# Reshaping a nanobody against a restriction-modification control element

Our target is a bacterial restriction-modification system control element: MGTHSPLIGYLNTSIFTSVKKNKILVQIGENIRVARLKQNLSQEQLSFKAGLDRSYVGGVERGERNIAAVNLIKIAEALNIKPALLLNDVSSHKEK

Our starting nanobody, numbered sequentially along its chain, is: EVQLVESGGGLVQAGGSLRLSCVASGIDLSDHYMAWYRQPPGNERDWVATIGEEDIEYADSVKGRFTVSRDNAKNTLYLQMNSLEPEDTATYYCWDDDSDIWGQGTLVTVSS

Modelled complex:
Amino acid sequence: MGTHSPLIGYLNTSIFTSVKKNKILVQIGENIRVARLKQNLSQEQLSFKAGLDRSYVGGVERGERNIAAVNLIKIAEALNIKPALLLNDVSSHKEK
Amino acid sequence: EVQLVESGGGLVQAGGSLRLSCVASGIDLSDHYMAWYRQPPGNERDWVATIGEEDIEYADSVKGRFTVSRDNAKNTLYLQMNSLEPEDTATYYCWDDDSDIWGQGTLVTVSS
């Protein structure tokens, strides 16, 4: 079993249950996803090109991980784009 | 068991409109990061549009003419295609980036 909130939702959601997803991390993840999908790359292919673990990249793309700056650079290089493009629209012009 | 099924393709004259649907079964598409791709005859599959929680993005070639949307109650992704051109002729596929599933495709033919 081991399900959602009726169980011990506290253990897996204590910090984030009362707060919406971190919009900064979601936006960064979606910037990565769109850049990857434009190039017809799977998440696994991007991970190999960037030299990063697939579960790490997956978590970053879903907005679940706070990406380290060095890893953001690795992803941008793997996508052949400027790292700044992965920070487009991050928080400064988004409501809440 | 888990499927994405596109529909709504067909033959249309240049300047016309079509609305494609992508219906999911076996999974819930709510909040999934979804995309539309197209594959012109004899060419590689090209990205057309994405829709996620924060962003909707379009290929430059379709901006202003195509609109992606979704209806979570119907578990369906849509692509509204207006001002169609012969260069839009392709098989259109939906892609669910969170479950790694392609649809089977629906053919759109735009005649001049």
């Amino acid at each position: 079993m081991g399900t959602h909130s009726p169980l011990i939702g506290y253990l897996n959601t204590s910090i984030f249950t009362s707060v919406k997803k971190n919009k900064i991390l979601v936006q960064i993840g979606e910037n990565i996803r769109v850049a990857r999908l434009k190039q017809n790359l799977s998440q696994e292919q991007l991970s190999f090109k960037a030299g990063l673990d697939r579960s790490y990249v997956g978590g970053v793309e879903r907005g679940e991980r706070n990406i380290a700056a060095v890893n953001l650079i690795k992803i941008a290089e793997a996508l052949n784009i400027k790292p700044a493009l992965l920070l487009n629209d991050v928080s400064s012009h988004k409501e809440k | 068991e888990v499927q994405l099924v596109e529909s709504g393709g067909g033959l249309v004259q240049a300047g016309g409109s079509l609305r494609l649907s992508c219906v999911a079964s076996g999974i819930d598409l709510s909040d999934h990061y979804m995309a539309w791709y197209r594959q012109p005859p004899g060419n590689e599959r090209d990205w057309v549009a994405t829709i996620g929680e924060e962003d909707i993005e379009y290929a430059d070639s379709v901006k202003g003419r195509f609109t992606v949307s979704r209806d979570n109650a119907k578990n369906t992704l849509y692509l509204q295609m207006n001002s169609l051109e012969p260069e839009d002729t392709a098989t259109y596929y939906c892609w669910d980036d969170d479950s790694d599933i392609w649809g089977q495709g629906t053919l759109v033919t735009v005649s001049s």

Every structure here is modelled, and every effect on binding is a computed estimate that no experiment has tested.

## Candidate 1: Y33->N, G52->F, D98->T

We begin with Y33->N, G52->F and D98->T, and the predicted verdict is strongly detrimental. In the starting binder, Y33 of CDR1 rests against target E30, R33 and L37 and hydrogen-bonds to the E30 backbone. G52 of CDR2 grazes target E30, and D98 of CDR3 forms a salt bridge with target R33. The variant cannot be placed reliably, so we cannot tell which change hurts.

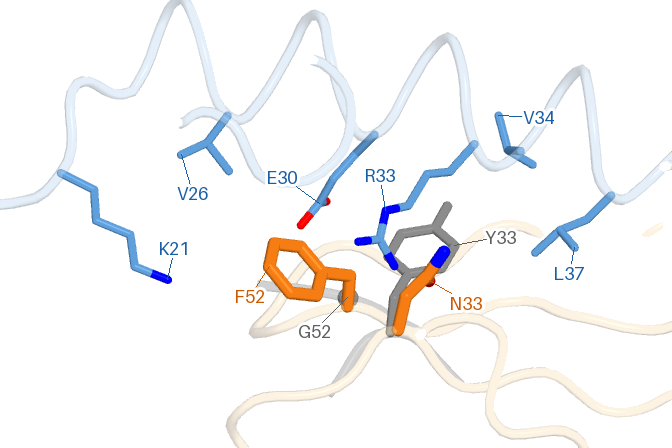
Y33->N and G52->F are laid onto the earlier pose near target E30, R33 and L37, with old side chains gray, new ones orange and target residues blue. The close-ups each come from a single predicted structure, whose polar contacts are dashed; a bond that most other predictions lack is treated as absent in the text.

## Candidate 2: Y33->P, G52->L

Bearing Y33->P and G52->L, the binder is predicted to bind far less strongly than the start. Again, no dependable binding arrangement emerges. Proline gives up the tyrosine's aromatic ring and hydroxyl, while leucine adds bulk where glycine sits close to target E30. Either could be responsible.

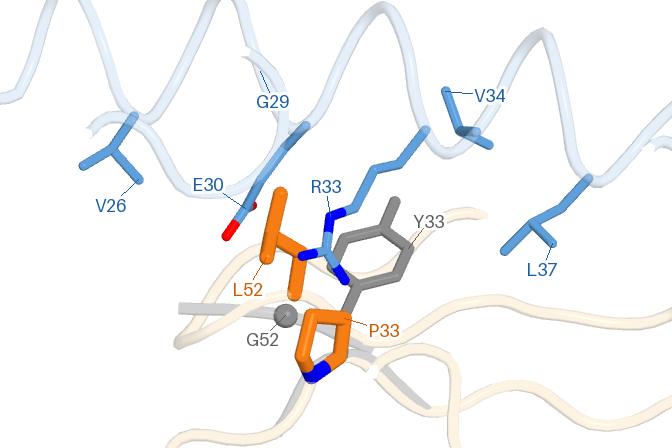
Y33->P and G52->L are overlaid on the earlier pose beside target E30, R33 and L37.

## Candidate 3: E54->R, D55->L

Benchmarked against the start, the variant with E54->R and D55->L ranks about equally for predicted binding. Two acids leave CDR2. The new arginine pairs with target E30, and the leucine lies against target E30 and V34. That sounds attractive, but the aspartate's hydrogen bond to target Q27 disappears, as does the backbone bond from binder R45 to target N40. Gains and losses may cancel, and we keep the start.

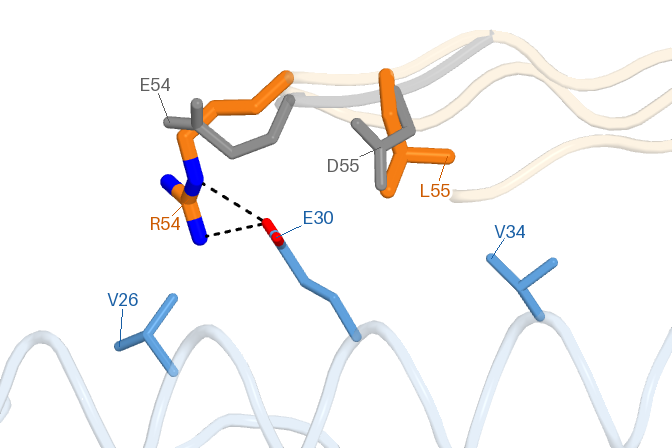
E54->R and D55->L appear near target V26, E30 and V34, with the old binder laid onto the new pose.

## Candidate 4: Y33->D, T50->I, E54->D

With Y33->D, T50->I and E54->D, the binder is expected to rank far below the start. Binder D33 gains a salt bridge to target R33, and I50, in CDR2, meets target V34, L37 and K38. But the pose shifts. The shorter D54 holds no steady contact, framework W47 leaves target V34 and L37, and binder E53 loses its salt bridge to target K21. The local gains apparently cannot repay that disruption.

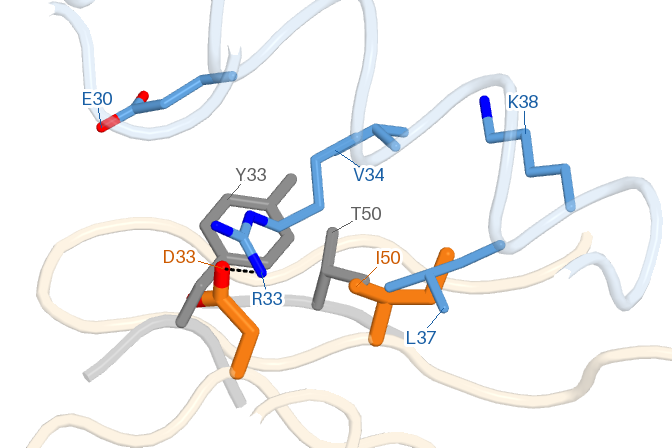
Y33->D and T50->I are shown with target E30, R33, V34, L37 and K38.

## Candidate 5: Y33->P, D55->N, D100->E

Next come Y33->P, D55->N and D100->E, and the computed verdict is beneficial. Binder D55 places a negative charge beside target E30; neutral N55 hydrogen-bonds to that glutamate, plausibly relieving repulsion. Binder P33 touches only target R33, and E100, in CDR3, preserves the salt bridge to target R54. We cannot divide the credit, and all three changes enter the best design so far. Since proline is acceptable here, suspicion in candidate 2 falls on G52->L.

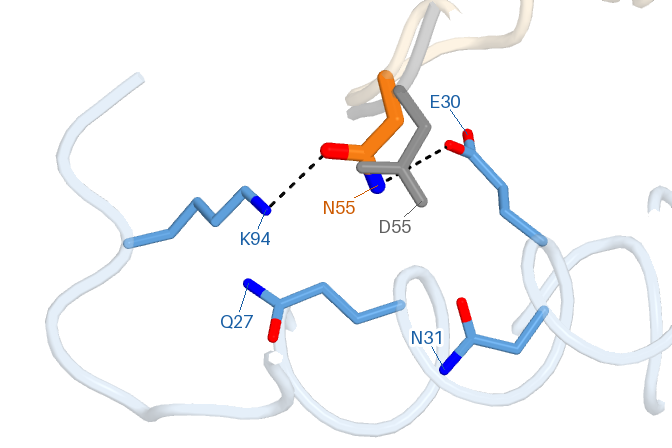
D55->N is shown beside target Q27, E30 and N31.

## Candidate 6: G52->Y, W95->R

Carrying G52->Y and W95->R, the binder is predicted to bind much more weakly than the best design so far. Beforehand, G52 only brushes target E30, and W95, in CDR3, only brushes target L37. Afterwards, we have no trustworthy pose to inspect. Another large residue at binder position 52 accompanies a collapse, which suggests limited room, though the new arginine may also matter.

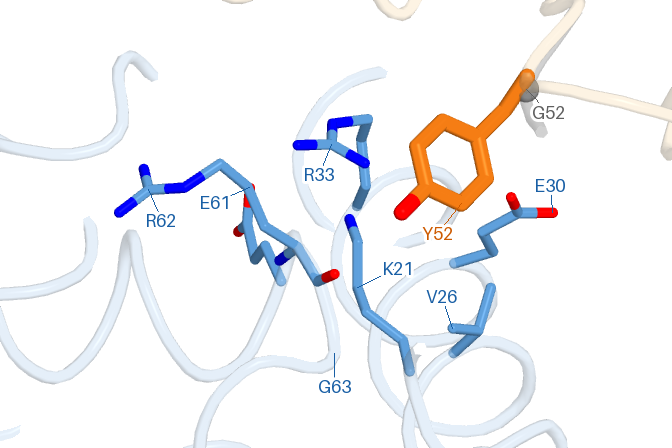
G52->Y is laid onto the earlier pose near target V26, E30 and R33.

## Candidate 7: E53->L, D97->W

Set against the best design so far, the variant with E53->L and D97->W ranks far lower for predicted binding. Consider what these acids do: binder E53, in CDR2, pairs with target K21, and D97, in CDR3, bridges target R33 and R36. Neither hydrophobic replacement can form a salt bridge, which may be why the model finds no convincing placement.

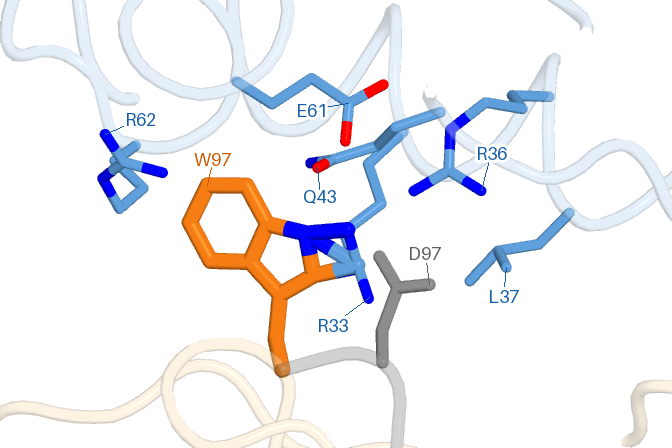
D97->W is shown among target R33, R36, L37 and E61.

## Candidate 8: P33->Y, E53->K

With P33->Y and E53->K, the binder is predicted to fall below the best design so far. The restored tyrosine reaches target L37 as well as R33. The lysine, however, makes no lasting contact, and neighboring binder E54 loses its hold on target V26 and E30. Reversing the charge that faces target K21 may unsettle this stretch of CDR2.

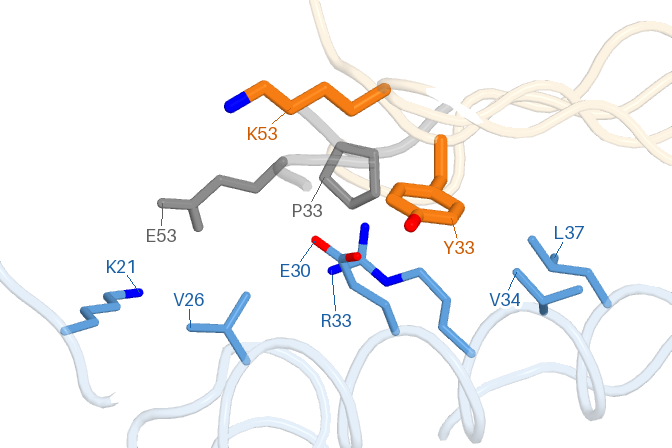
P33->Y and E53->K appear with target K21, V26, E30, R33 and L37.

## Candidate 9: N55->G, D97->W, D98->M

For N55->G, D97->W and D98->M, the modelled verdict is severely detrimental. Glycine removes the side chain that hydrogen-bonds to target E30, and tryptophan removes the charge pairing with target R33 and R36. Binder D98 has little contact to lose by now. The pose is too uncertain to interpret, but D97->W, shared with candidate 7, is a reasonable suspect.

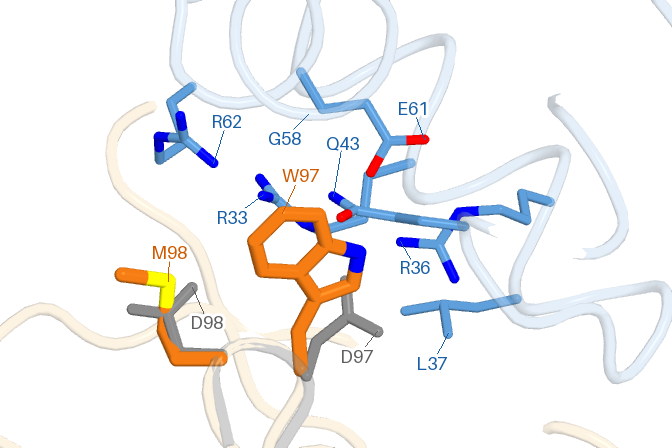
D97->W and D98->M are overlaid on the earlier pose near target R33, R36 and L37.

## Candidate 10: L29->I, E54->L

Bearing L29->I and E54->L, the binder is predicted to bind more strongly. Binder L54 keeps the backbone hydrogen bond to target E30 and extends its packing from V26 to Q27 and E30, while binder N55 gains a hydrogen bond to target Q27. A nonpolar side chain may suit this helix surface better than an acid. Position 29, in CDR1, has no steady target contact either way, though it could act indirectly. We carry both changes forward.

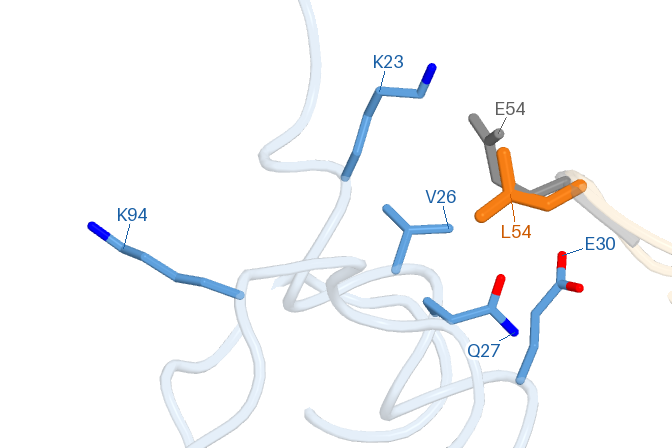
E54->L is shown against target K23, V26, Q27 and E30.

## Candidate 11: E53->K, L54->E

Compared with the best design so far, the variant with E53->K and L54->E ranks much lower for computed binding. Binder K53 retains a backbone hydrogen bond to target E30 but gives up the K21 salt bridge and V26 contact. Glutamate at 54 merely skims target E30, where leucine covers V26, Q27 and E30. Both losses probably contribute.

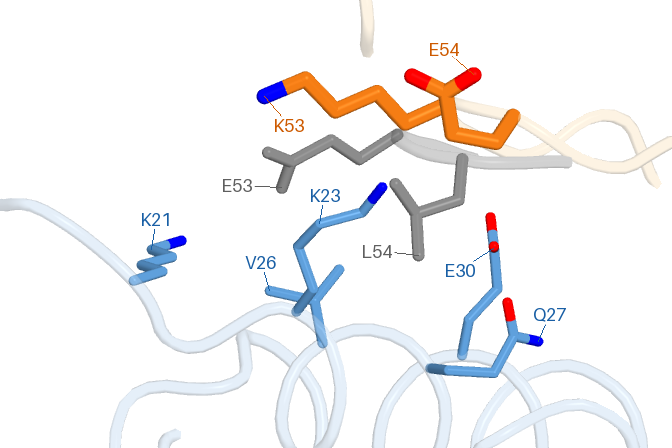
L54->E and E53->K appear beside target K21, V26, Q27 and E30.

## Candidate 12: N55->V, D97->S

With N55->V and D97->S, the binder is expected to sit far below the best design so far. Valine leans on target E30 but loses the hydrogen bond to Q27. Serine hardly reaches target R33, and the salt bridges to R33 and R36 vanish. Framework Y37 also loses its hydrogen bond to the target L37 backbone. Small and large replacements for binder D97 now both accompany losses, suggesting that its charge matters.

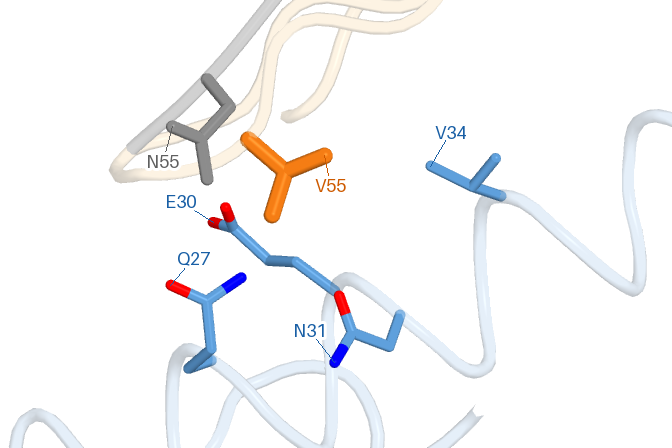
N55->V is shown with target Q27, E30, N31 and V34.

## Candidate 13: T50->Y, E57->F

We turn to T50->Y and E57->F, and the predicted verdict is favorable. Both sit in CDR2. Threonine touches target V34 and L37; tyrosine keeps those contacts and also reaches E30 and R33, packing against and hydrogen-bonding to both. A ring with a polar tip seems well matched to this mixed surface. Binder F57 offers target V34 a nonpolar partner in place of an acid. Despite some losses, including binder N55's bond to target Q27, the pair joins the best design so far.

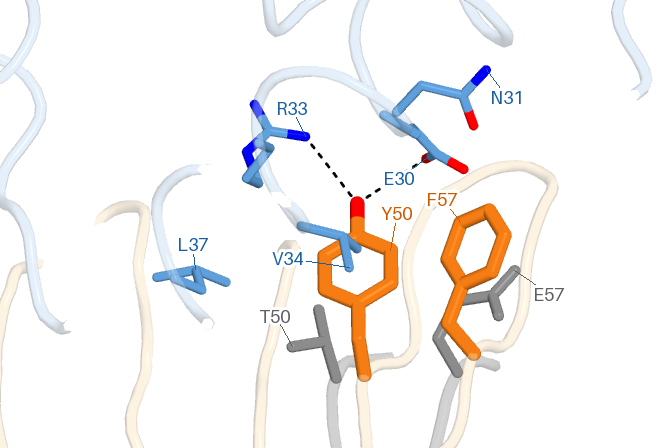
T50->Y and E57->F are shown against target E30, R33, V34 and L37.

## Candidate 14: Y50->V, G52->A, E53->F

Carrying Y50->V, G52->A and E53->F, the binder is predicted to bind less strongly. Valine still touches target V34 and L37 but cannot make tyrosine's hydrogen bonds. Alanine fits against target E30, while phenylalanine forfeits the contacts with target K21 and V26. The result is consistent with a valuable tyrosine at 50, without isolating it.

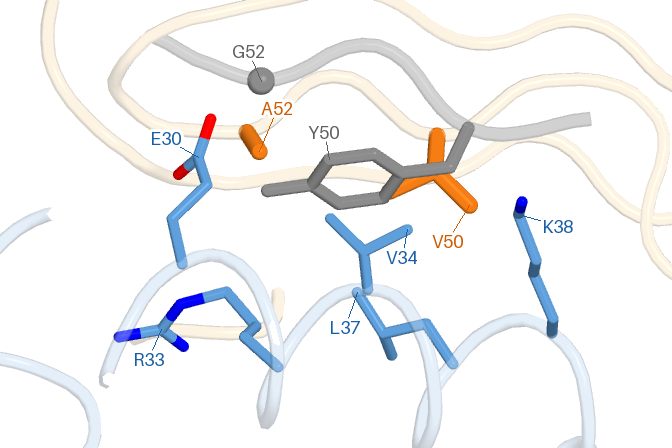
Y50->V and G52->A appear near target E30, R33, V34 and L37.

## Candidate 15: E53->L, D97->E, E100->L

Benchmarked against the best design so far, the variant with E53->L, D97->E and E100->L ranks far lower for predicted binding. The leucines abandon the salt bridges to target K21 and R54. Binder E97 pairs with target R33 but no longer R36, so length may matter alongside charge. Framework Y37 also lets go of target L37. These losses probably add up.

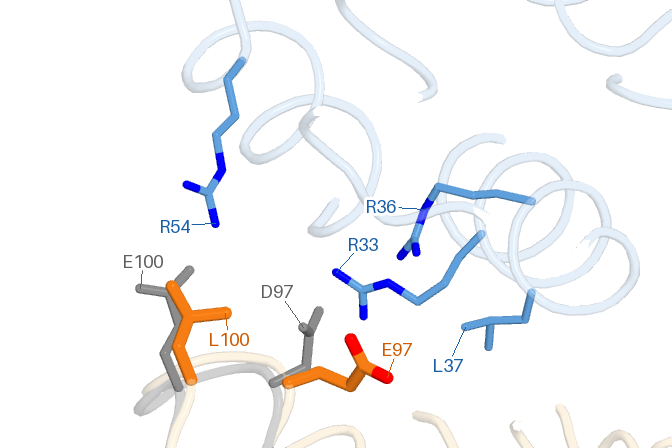
D97->E and E100->L appear near target R33, R36 and R54, with the old binder laid onto the new pose.

## Candidate 16: P33->Y, E53->N

With P33->Y and E53->N, the binder is predicted to rank alongside the best design so far. Binder Y33 adds contact with target E30, and N55 regains target Q27, but Y50 loses its hydrogen bond to target R33. Binder N53 preserves the contacts with target V26 and E30 without the K21 salt bridge, so that bridge may be dispensable, or compensated here. We keep neither change.

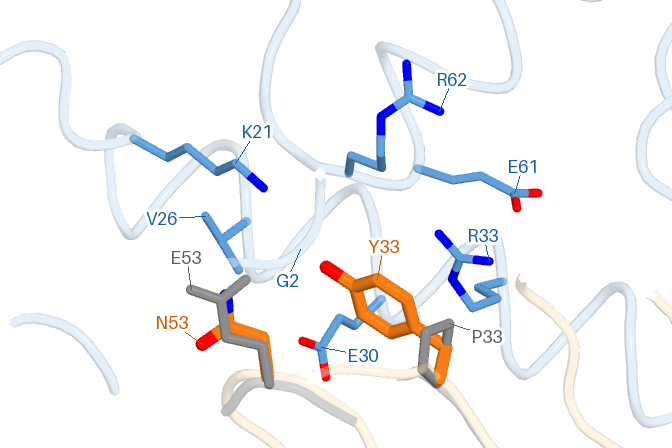
E53->N and P33->Y appear near target K21, V26, E30 and R33, with the old binder laid onto the new pose.

## What this target wants from a binder

Our best design overall is candidate 13, combining L29->I, Y33->P, T50->Y, E54->L, D55->N, E57->F and D100->E. It ranks far above the start for predicted binding, and its interface is modelled with confidence.

Its sequence is: EVQLVESGGGLVQAGGSLRLSCVASGIDISDHPMAWYRQPPGNERDWVAYIGELNIFYADSVKGRFTVSRDNAKNTLYLQMNSLEPEDTATYYCWDDDSEIWGQGTLVTVSS

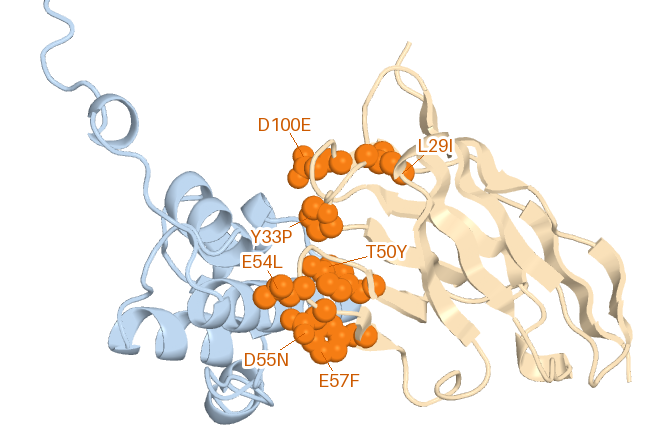
The whole final complex shows the target in pale blue and the binder in pale orange, with side chains that differ from the start as orange spheres.

So what do the predictions favor? Along the target helix from K23 to K38, they favor nonpolar packing with well-placed neutral hydrogen-bonding groups. Binder Y50 spans target E30, R33, V34 and L37; L54 covers target K23 and V26; N55 bonds to target E30; and F57 meets target V34. The framework helps too, with Y37 and W47 around target L37 and the R45 backbone bonded to target N40.

Facing the target's arginines, the predictions favor acids: aspartate at binder 97 for R33 and R36, and aspartate or glutamate at 100 for R54. Binder 53 suits glutamate, with asparagine apparently tolerated, and 33 accepts proline or tyrosine.

Because the changes always come in groups, these preferences remain inferences. With that caution, the predictions steer us away from bulk at binder 52, lysine or hydrophobic residues at 53, a return to an acid at 54, and any of the replacements tried for D97.